# Review of minibinder mutants against RNA 2',3'-cyclic phosphodiesterase

The target is RNA 2',3'-cyclic phosphodiesterase from Azohydromonas.

Target sequence: MTTPDATAVLSDNNSTPNAAMARLFIGLWPDDAQRWEARAHQQLWRWPPQARTTPASKLHLTLHFIGEVPQAQVEPLVQAMPASFAAAELTLSQPSLWRGGIAVLEPDTVPASLQALHAQLGLRLRQLGVSLEAKPWRPHLTLARQAQGAKPPVAPPPLHWRLAQLALVQSDGGFYKVLRTAEAV

Starting binder sequence: SSAIYKEFYRLYEEALAIDKKRKSQKPKSKANKQTRVQYTTSLKLLILVLKWFIDDLEKKGESTKKVKKLLKKLKKLLKEIEKVDKELAAQ

In silico complex, binder last:
Amino acid sequence: MTTPDATAVLSDNNSTPNAAMARLFIGLWPDDAQRWEARAHQQLWRWPPQARTTPASKLHLTLHFIGEVPQAQVEPLVQAMPASFAAAELTLSQPSLWRGGIAVLEPDTVPASLQALHAQLGLRLRQLGVSLEAKPWRPHLTLARQAQGAKPPVAPPPLHWRLAQLALVQSDGGFYKVLRTAEAV
Amino acid sequence: SSAIYKEFYRLYEEALAIDKKRKSQKPKSKANKQTRVQYTTSLKLLILVLKWFIDDLEKKGESTKKVKKLLKKLKKLLKEIEKVDKELAAQ
């Protein structure tokens, strides 16, 4: 009685099907001064010891979480990214702790131009076969994870941001690789 | 460069407006205490931003003189409001 299944398992492991998939999202990215403001805001919180604050290089506002796609779909998605867009003007004023220990900073309002950008990108993604969440989009800046019991600063100054960089990003093992950028006009 | 300073001065002017509002409120009132906390929080944020801006300028070999002068001014303002807090708590 032979065990060809063990040989097949070794061959499958060597071909690594994970290299055939890419995990993607589209986000708006802060500039250096905005990153410093967000880091300063994070320092004003009282964090429980288990909390993991978002590193400055990973701070962003997600437009669309695309999720895992076949590697062959990556280049069509890169080509679907706009060359430019209207900058997003946000006032990030509302710290809160979401379910699951996610500490965030939310805008007071979402401008119509940003809603339009989100909707236009969503349409392009669906035309390329991306399955997107049906839930209303809730823009936010993630400040920390595992933050149950965190205390936000009392009456923090609102952060007045013009978000002028859009990027398609691949997430791989907690590292971000920028695949395409667009700059605001 | 000038865009970074413009954002800083907007937040700084907002902080000064909060302090002006504080001065118009009865010193022992709940409203005055809340406004002092708001002002203090704004000053602490600005101080942290300037510290990282100084680090960035040093890495680039650029002058930090103007920013260090601003940082010194903010630290003085923070000490002044902390002194007001102590004086009101002692009454």
């Amino acid at each position: 009685m032979t065990t060809p299944d063990a040989t097949a398992v070794l061959s499958d492991n060597n071909s690594t099907p994970n290299a055939a998939m890419a995990r993607l999202f589209i986000g708006l990215w802060p500039d250096d001064a905005q990153r410093w403001e967000a880091r300063a805001h994070q320092q004003l919180w009282r964090w429980p010891p288990q909390a993991r604050t978002t590193p400055a290089s990973k701070l962003h506002l997600t437009l669309h979480f695309i999720g895992e796609v076949p590697q062959a779909q990556v280049e069509p998605l890169v080509q679907a990214m706009p060359a430019s867009f209207a900058a997003a003007e946000l006032t990030l004023s509302q710290p809160s702790l979401w379910r699951g220990g996610i500490a965030v900073l939310e805008p007071d309002t979402v401008p119509a131009s940003l809603q339009a950008l989100h909707a236009q990108l969503g349409l392009r993604l669906r035309q390329l076969g991306v399955s997107l969440e049906a839930k209303p989009w809730r823009p936010h800046l993630t400040l920390a994870r595992q933050a149950q019991g965190a205390k936000p600063p009392v009456a923090p100054p609102p952060l007045h941001w013009r978000l002028a960089q859009l990027a398609l990003v691949q997430s791989d093992g907690g590292f971000y690789k920028v695949l395409r950028t667009a700059e605001a006009v | 460069s000038s865009a970074i300073y413009k954002e800083f001065y907007r937040l700084y002017e907002e902080a000064l407006a909060i302090d002006k509002k504080r001065k118009s409120q009865k010193p022992k009132s709940k409203a005055n205490k809340q406004t002092r906390v708001q002002y203090t929080t704004s000053l602490k944020l600005l101080i942290l931003v300037l510290k990282w801006f100084i680090d960035d300028l040093e890495k680039k070999g650029e002058s930090t003189k103007k920013v260090k002068k601003l940082l010194k001014k903010l630290k003085k303002l923070l000490k002044e409001i902390e002194k007001v807090d102590k004086e009101l708590a002692a009454q």

All structures and binding outcomes here are computed predictions, with no experimental measurement behind them.

1. The first mutant changes the binder's R to Y at position 10, in helix 1, and S to A at position 42, in helix 2. The pair is predicted to be very harmful. In the starting design, binder R10 lies against target H160 and hydrogen bonds to its backbone, while binder S42 rests on target P157. The mutant cannot be placed reliably on the target, so its contacts are unknown. Losing the arginine's hydrogen bond may matter, but neither mutation is tested alone. The starting design remains the incumbent.

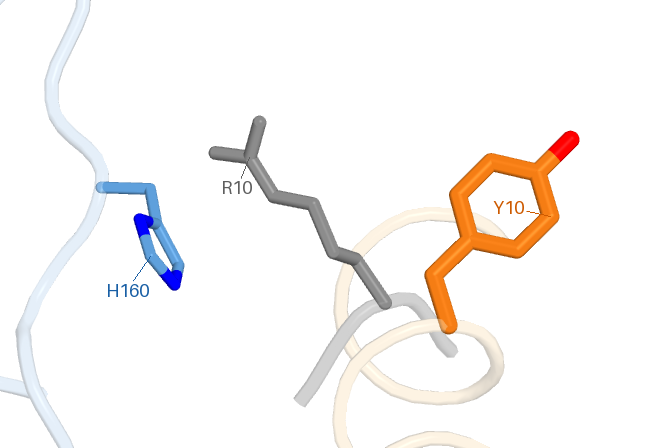
R to Y at position 10, overlaid on the earlier design's pose near target H160, with the old side chain in gray, the new one in orange and the target in blue. Only one of the repeated predictions is pictured each time, with dashes for its possible hydrogen bonds; the text follows the consensus of the predictions, so the two can differ.

2. A single mutation in helix 2, T to K at position 41, is predicted to be very harmful. Binder T41 hydrogen bonds to the backbone of target V154 and touches target P156. With lysine, no dependable binding arrangement emerges. A likely reason is that this target loop, rich in proline and other nonpolar residues, offers little to compensate for burying a charge. The incumbent keeps T41.

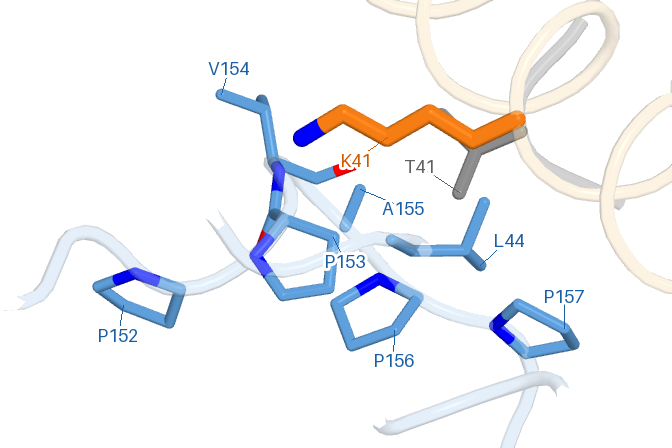
T to K at position 41, overlaid on the earlier pose, with target L44 and the loop from P152 to P157.

3. This mutant combines Q to A at position 38 with D to Q at position 56, both in helix 2, and the predicted effect is strongly harmful. In the incumbent, Q38 meets target A155, and D56, five turns along the helix, lies against target W36. The mutant's position on the target is uncertain. The old contacts do not explain so large a loss or show which mutation causes it, and both are dropped.

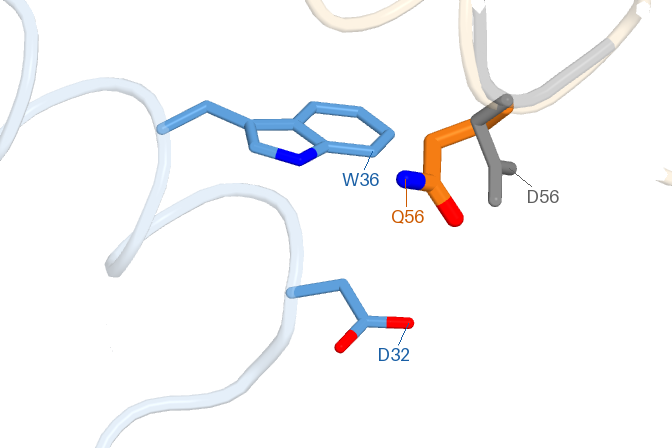
D to Q at position 56, overlaid on the earlier pose beside target D32 and W36.

4. Changing Q to R at position 38 and F to I at position 53 is predicted to be very harmful. Binder Q38 normally touches target A155, and binder F53 sits against target W36. There is no trustworthy model of the new complex. Arginine brings a charge toward a nonpolar loop, and isoleucine removes an aromatic partner for the tryptophan, so either could be responsible. The incumbent is unchanged.

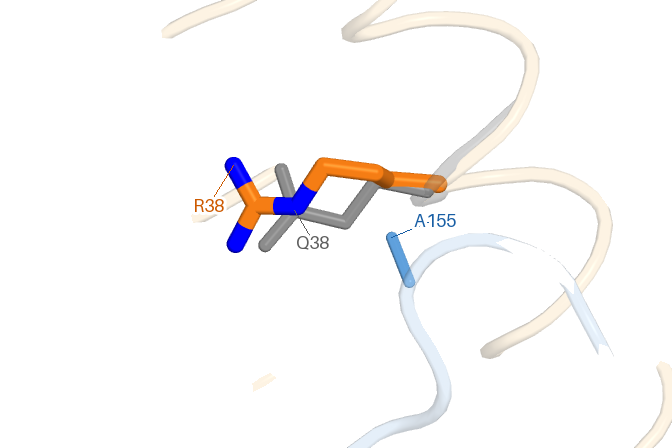
Q to R at position 38, overlaid on the earlier pose next to target A155.

5. Reversing a charge in helix 1, E to R at position 7, is predicted to be very helpful. Binder E7 sits close to target E37, one negative charge beside another, whereas R7 forms salt bridges with target D31 and E37. Because the mutation is made alone, the gain belongs to it, most plausibly through turning repulsion into attraction. It comes despite some apparent costs: binder R10 and T41 lose their hydrogen bonds to the target backbone, and binder D56 now lies near the similarly charged target D32. This mutant becomes the incumbent.

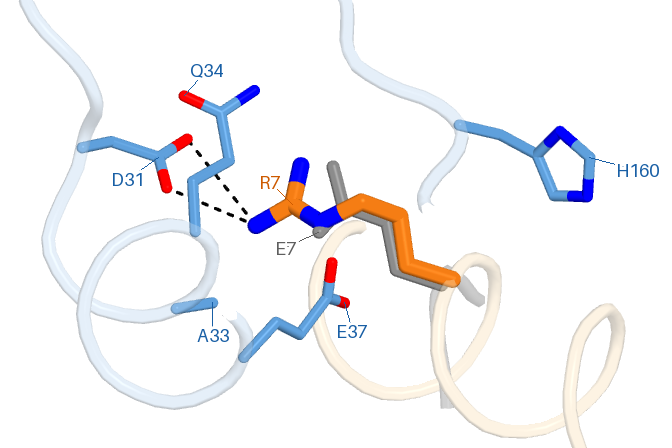
E to R at position 7, with target D31, A33, Q34, E37 and H160.

6. The next mutant carries R to S at position 7 and, in helix 2, V to R at position 37. Together they are predicted to be very harmful. Binder S7 makes no lasting contact, so the salt bridges to target D31 and E37 disappear, while binder R37 touches target V154 as the valine does. Binder F8 settles onto target A33, W36 and E37, but binder R10 and E14 lose hold of target H160. Given mutant 5, the missing salt bridges are the likeliest cause, although position 37 may contribute. Neither mutation is kept.

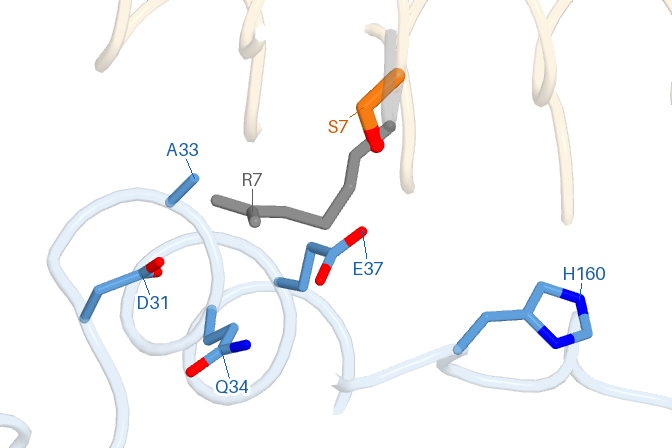
R to S at position 7, shown among target D31, A33, Q34, E37 and H160.

7. On its own, F to K at position 53 is predicted to be strongly harmful. Binder K53 still reaches target W36, as F53 does. The changes elsewhere even look favorable, since binder T41 regains its hydrogen bond to the backbone of target V154 and binder D56 is no longer close to target D32. The inference is that the kind of contact matters: a flexible, charged chain is a poor substitute for a nonpolar ring against tryptophan. The incumbent retains F53.

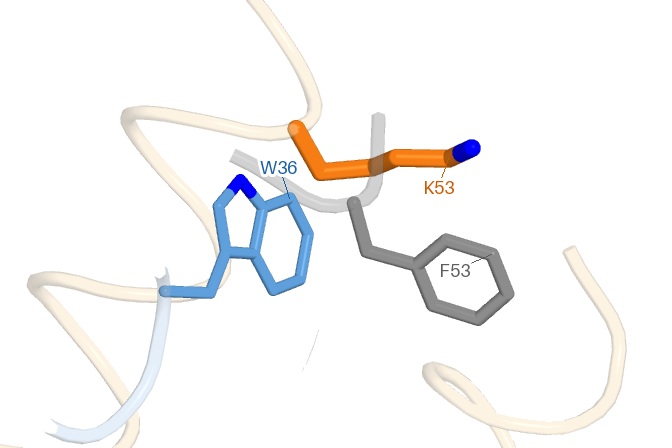
F to K at position 53 beside target W36.

8. Two mutations in helix 1, R to E at position 10 and E to Q at position 14, are jointly predicted to be very harmful. In the incumbent, both residues lie against target H160, and E14 hydrogen bonds to it. In the mutant, E10 has no stable partner and Q14 touches the histidine without that bond. Binder R7 also loses its salt bridge to target D31. Placing an acid one turn from R7 may weaken the helix's attraction to the acidic target patch, but the two mutations cannot be separated here. The incumbent stands.

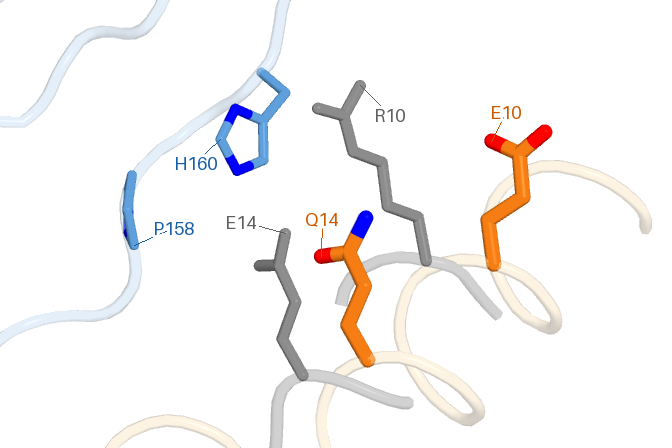
R to E at position 10 and E to Q at position 14, with target P158 and H160.

9. In helix 2, T to F at position 41 and L to F at position 45 are together predicted to be helpful. Where binder T41 touches only target P156, F41 spreads across target L44, P153, V154 and A155. Binder F45 keeps the leucine's contacts with target A40, H41, L44 and P157 and extends to target E37 and L159. The rings appear to fill the largely nonpolar space between the target's helix and loop, though neither can take the credit alone. In helix 1, binder F8 gains target A33, W36 and E37, while R7 loses its bridge to target D31. Target H160 loses its contact with binder R10 and its hydrogen bond with binder E14. Both mutations join R7 in the new incumbent.

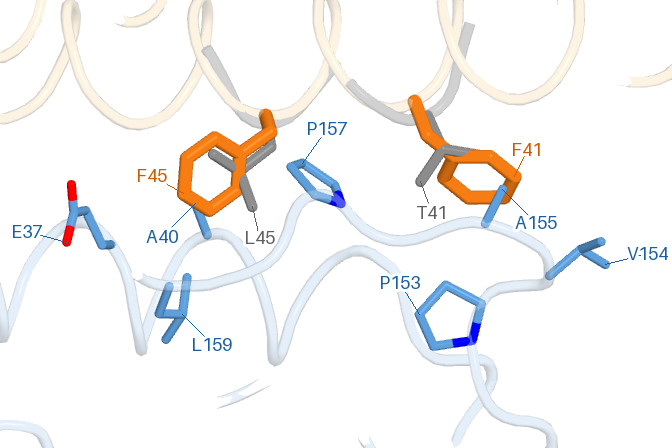
T to F at position 41 and L to F at position 45, with target E37, A40, P153, V154, A155, P157 and L159.

10. The mutation W to F at position 52, in helix 2, is predicted to be harmless, leaving the design about level with the incumbent. Binder W52 covers target W36, R39, A40 and Q43, and the smaller ring keeps all of these except Q43. Binder I4 also parts from target A33, and binder F8 from target E37. A single aromatic ring seems sufficient on this face of the target helix. With no gain, the mutation is not carried forward.

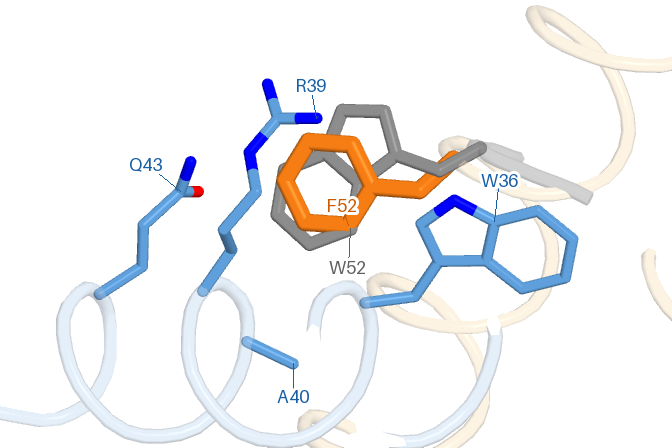
W to F at position 52, with target W36, R39, A40 and Q43.

11. This mutant pairs R to Y at position 7 with F to W at position 41, a combination predicted to be very harmful. Binder Y7 touches target E37 and hydrogen bonds to it, but cannot reproduce the arginine's salt bridge. Binder W41 meets the same target residues as F41, so its extra bulk reaches nothing new. Meanwhile binder I4 loses target A33, and binder W52 loses target A40 and Q43. The lost charge, a larger ring nudging helix 2 out of place, or both could account for the result. The incumbent keeps R7 and F41.

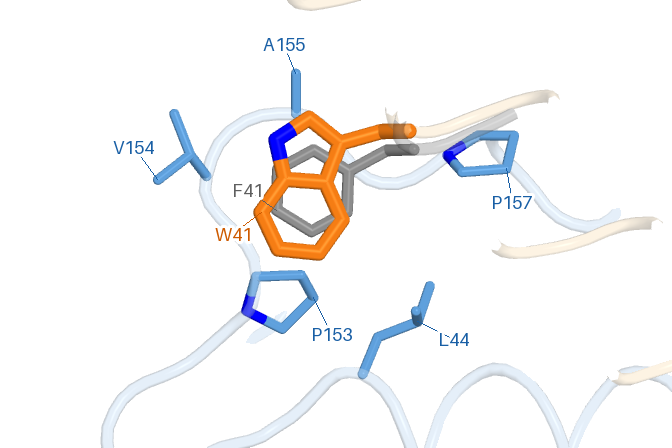
F to W at position 41, with target L44, P153, V154, A155 and P157.

12. For F to Q at position 45 with V to R at position 49, both in helix 2, the predicted effect is strongly harmful. In the incumbent, F45 sits between the target helix, around A40 and H41, and target P157 and L159, while binder V49 rests on target W36 and E37. The mutant yields no reliable complex. Glutamine gives up the ring's broad surface, and arginine may be too large for the valine's place, even with an acid nearby. Either could disrupt the middle of the interface, and both are discarded.

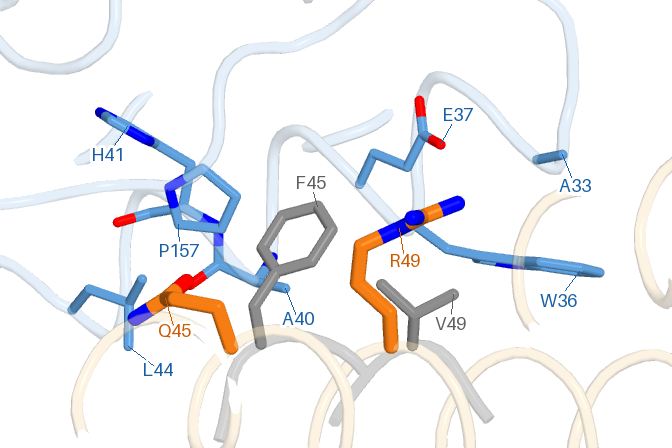
F to Q at position 45 and V to R at position 49, overlaid on the earlier pose with target W36, E37, A40, H41, L44 and P157.

13. Mutating E to N at position 14 and F to I at position 41 is predicted to be harmless, with no clear change. Binder E14 only grazes target H160 in the incumbent, so N14 gives up little by having no persistent contact. Binder I41 just brushes target L44 and the loop from P153 to P157, where F41 makes firmer contact. That this looser fit is tolerated suggests position 41 need not be aromatic, and cautions against crediting F41 alone for mutant 9. The incumbent stays as it is.

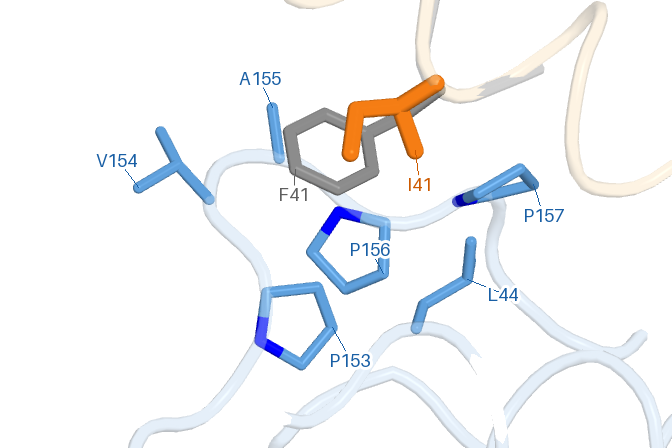
F to I at position 41, with target L44 and the loop from P153 to P157.

14. The mutant with F to H at position 45 and W to Y at position 52 is predicted to be helpful. Binder H45 no longer reaches target L159, but stays against target E37, A40, H41, L44 and P157 and adds a hydrogen bond to the backbone of E37. Binder Y52 still covers target W36, R39 and A40 and now hydrogen bonds to target Q43. Binder I4 also gains contact with target W36. Each new side chain keeps a flat ring while supplying a polar group that finds a partner, which plausibly explains the shared gain. Both mutations enter the incumbent.

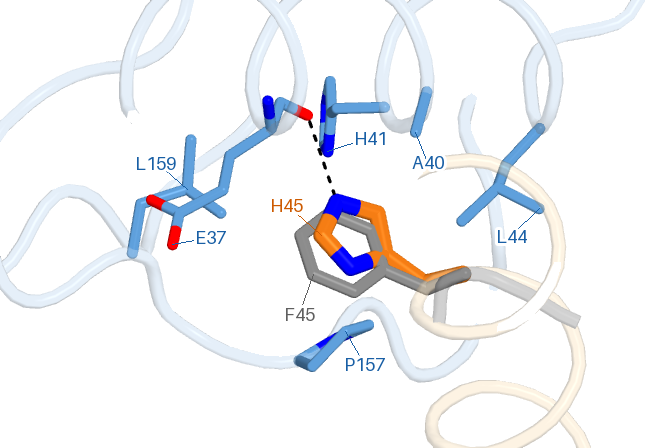
F to H at position 45, with target E37, A40, H41, L44, P157 and L159.

15. In helix 2, L to D at position 48 and Y to F at position 52 are predicted to be harmless, about matching the incumbent. Binder L48 touches target A40 and Q43, whereas D48 keeps only A40. Binder F52 stays on target W36, R39 and A40 but lacks the hydroxyl that bonds to Q43. The contacts do not show why these losses cost so little, though the result suggests that engaging target Q43 is optional. Neither mutation is adopted.

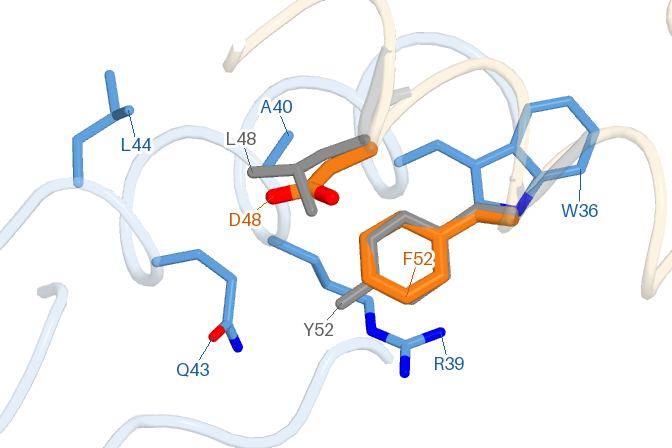
L to D at position 48 and Y to F at position 52, with target W36, R39, A40, Q43 and L44.

The best design overall is mutant 14, which is predicted to bind far better than the start and has a confidently modelled interface. It carries E to R at position 7, T to F at position 41, L to H at position 45 and W to Y at position 52.

Final binder sequence: SSAIYKRFYRLYEEALAIDKKRKSQKPKSKANKQTRVQYTFSLKHLILVLKYFIDDLEKKGESTKKVKKLLKKLKKLLKEIEKVDKELAAQ

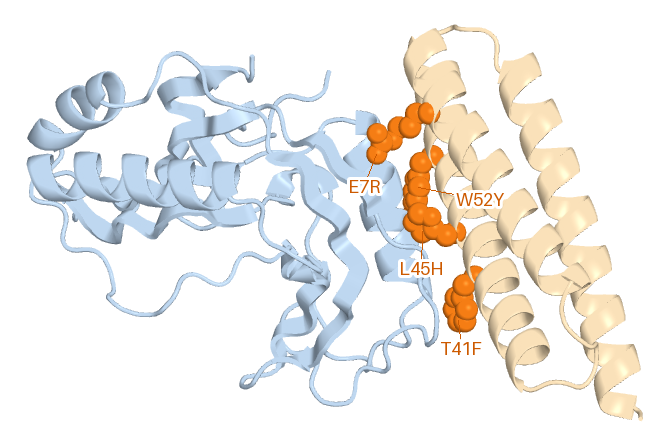
The whole final complex, with the target in pale blue, the binder in pale orange and the side chains that differ from the start as orange spheres.

Against this target, the predictions favor a positive charge facing the acidic patch around target E37, together with a row of rings and nonpolar side chains along the target helix from W36 to L44 and the neighboring loop. Arginine at binder position 7 is the clearest single gain. Glutamate there is much worse, and so are the paired mutants containing serine or tyrosine.

On binder helix 2, position 41 suits a nonpolar residue such as phenylalanine or isoleucine against the target's proline-rich loop. Position 45 favors a ring, and histidine there also bonds to the target backbone. Position 52 accepts tryptophan, phenylalanine or tyrosine, with tyrosine present in the best design. Position 53 is best left as phenylalanine, which surrounds target W36 together with binder I4, F8, V49 and Y52. Position 48 appears more forgiving.

The predictions argue most directly against lysine at binder position 41 or 53, where a charge would meet nonpolar target surface. Evidence from paired mutations, which is less specific, also counsels against tryptophan at position 41, glutamine at 45 and arginine at 49, and for caution in replacing binder R10 or Q38.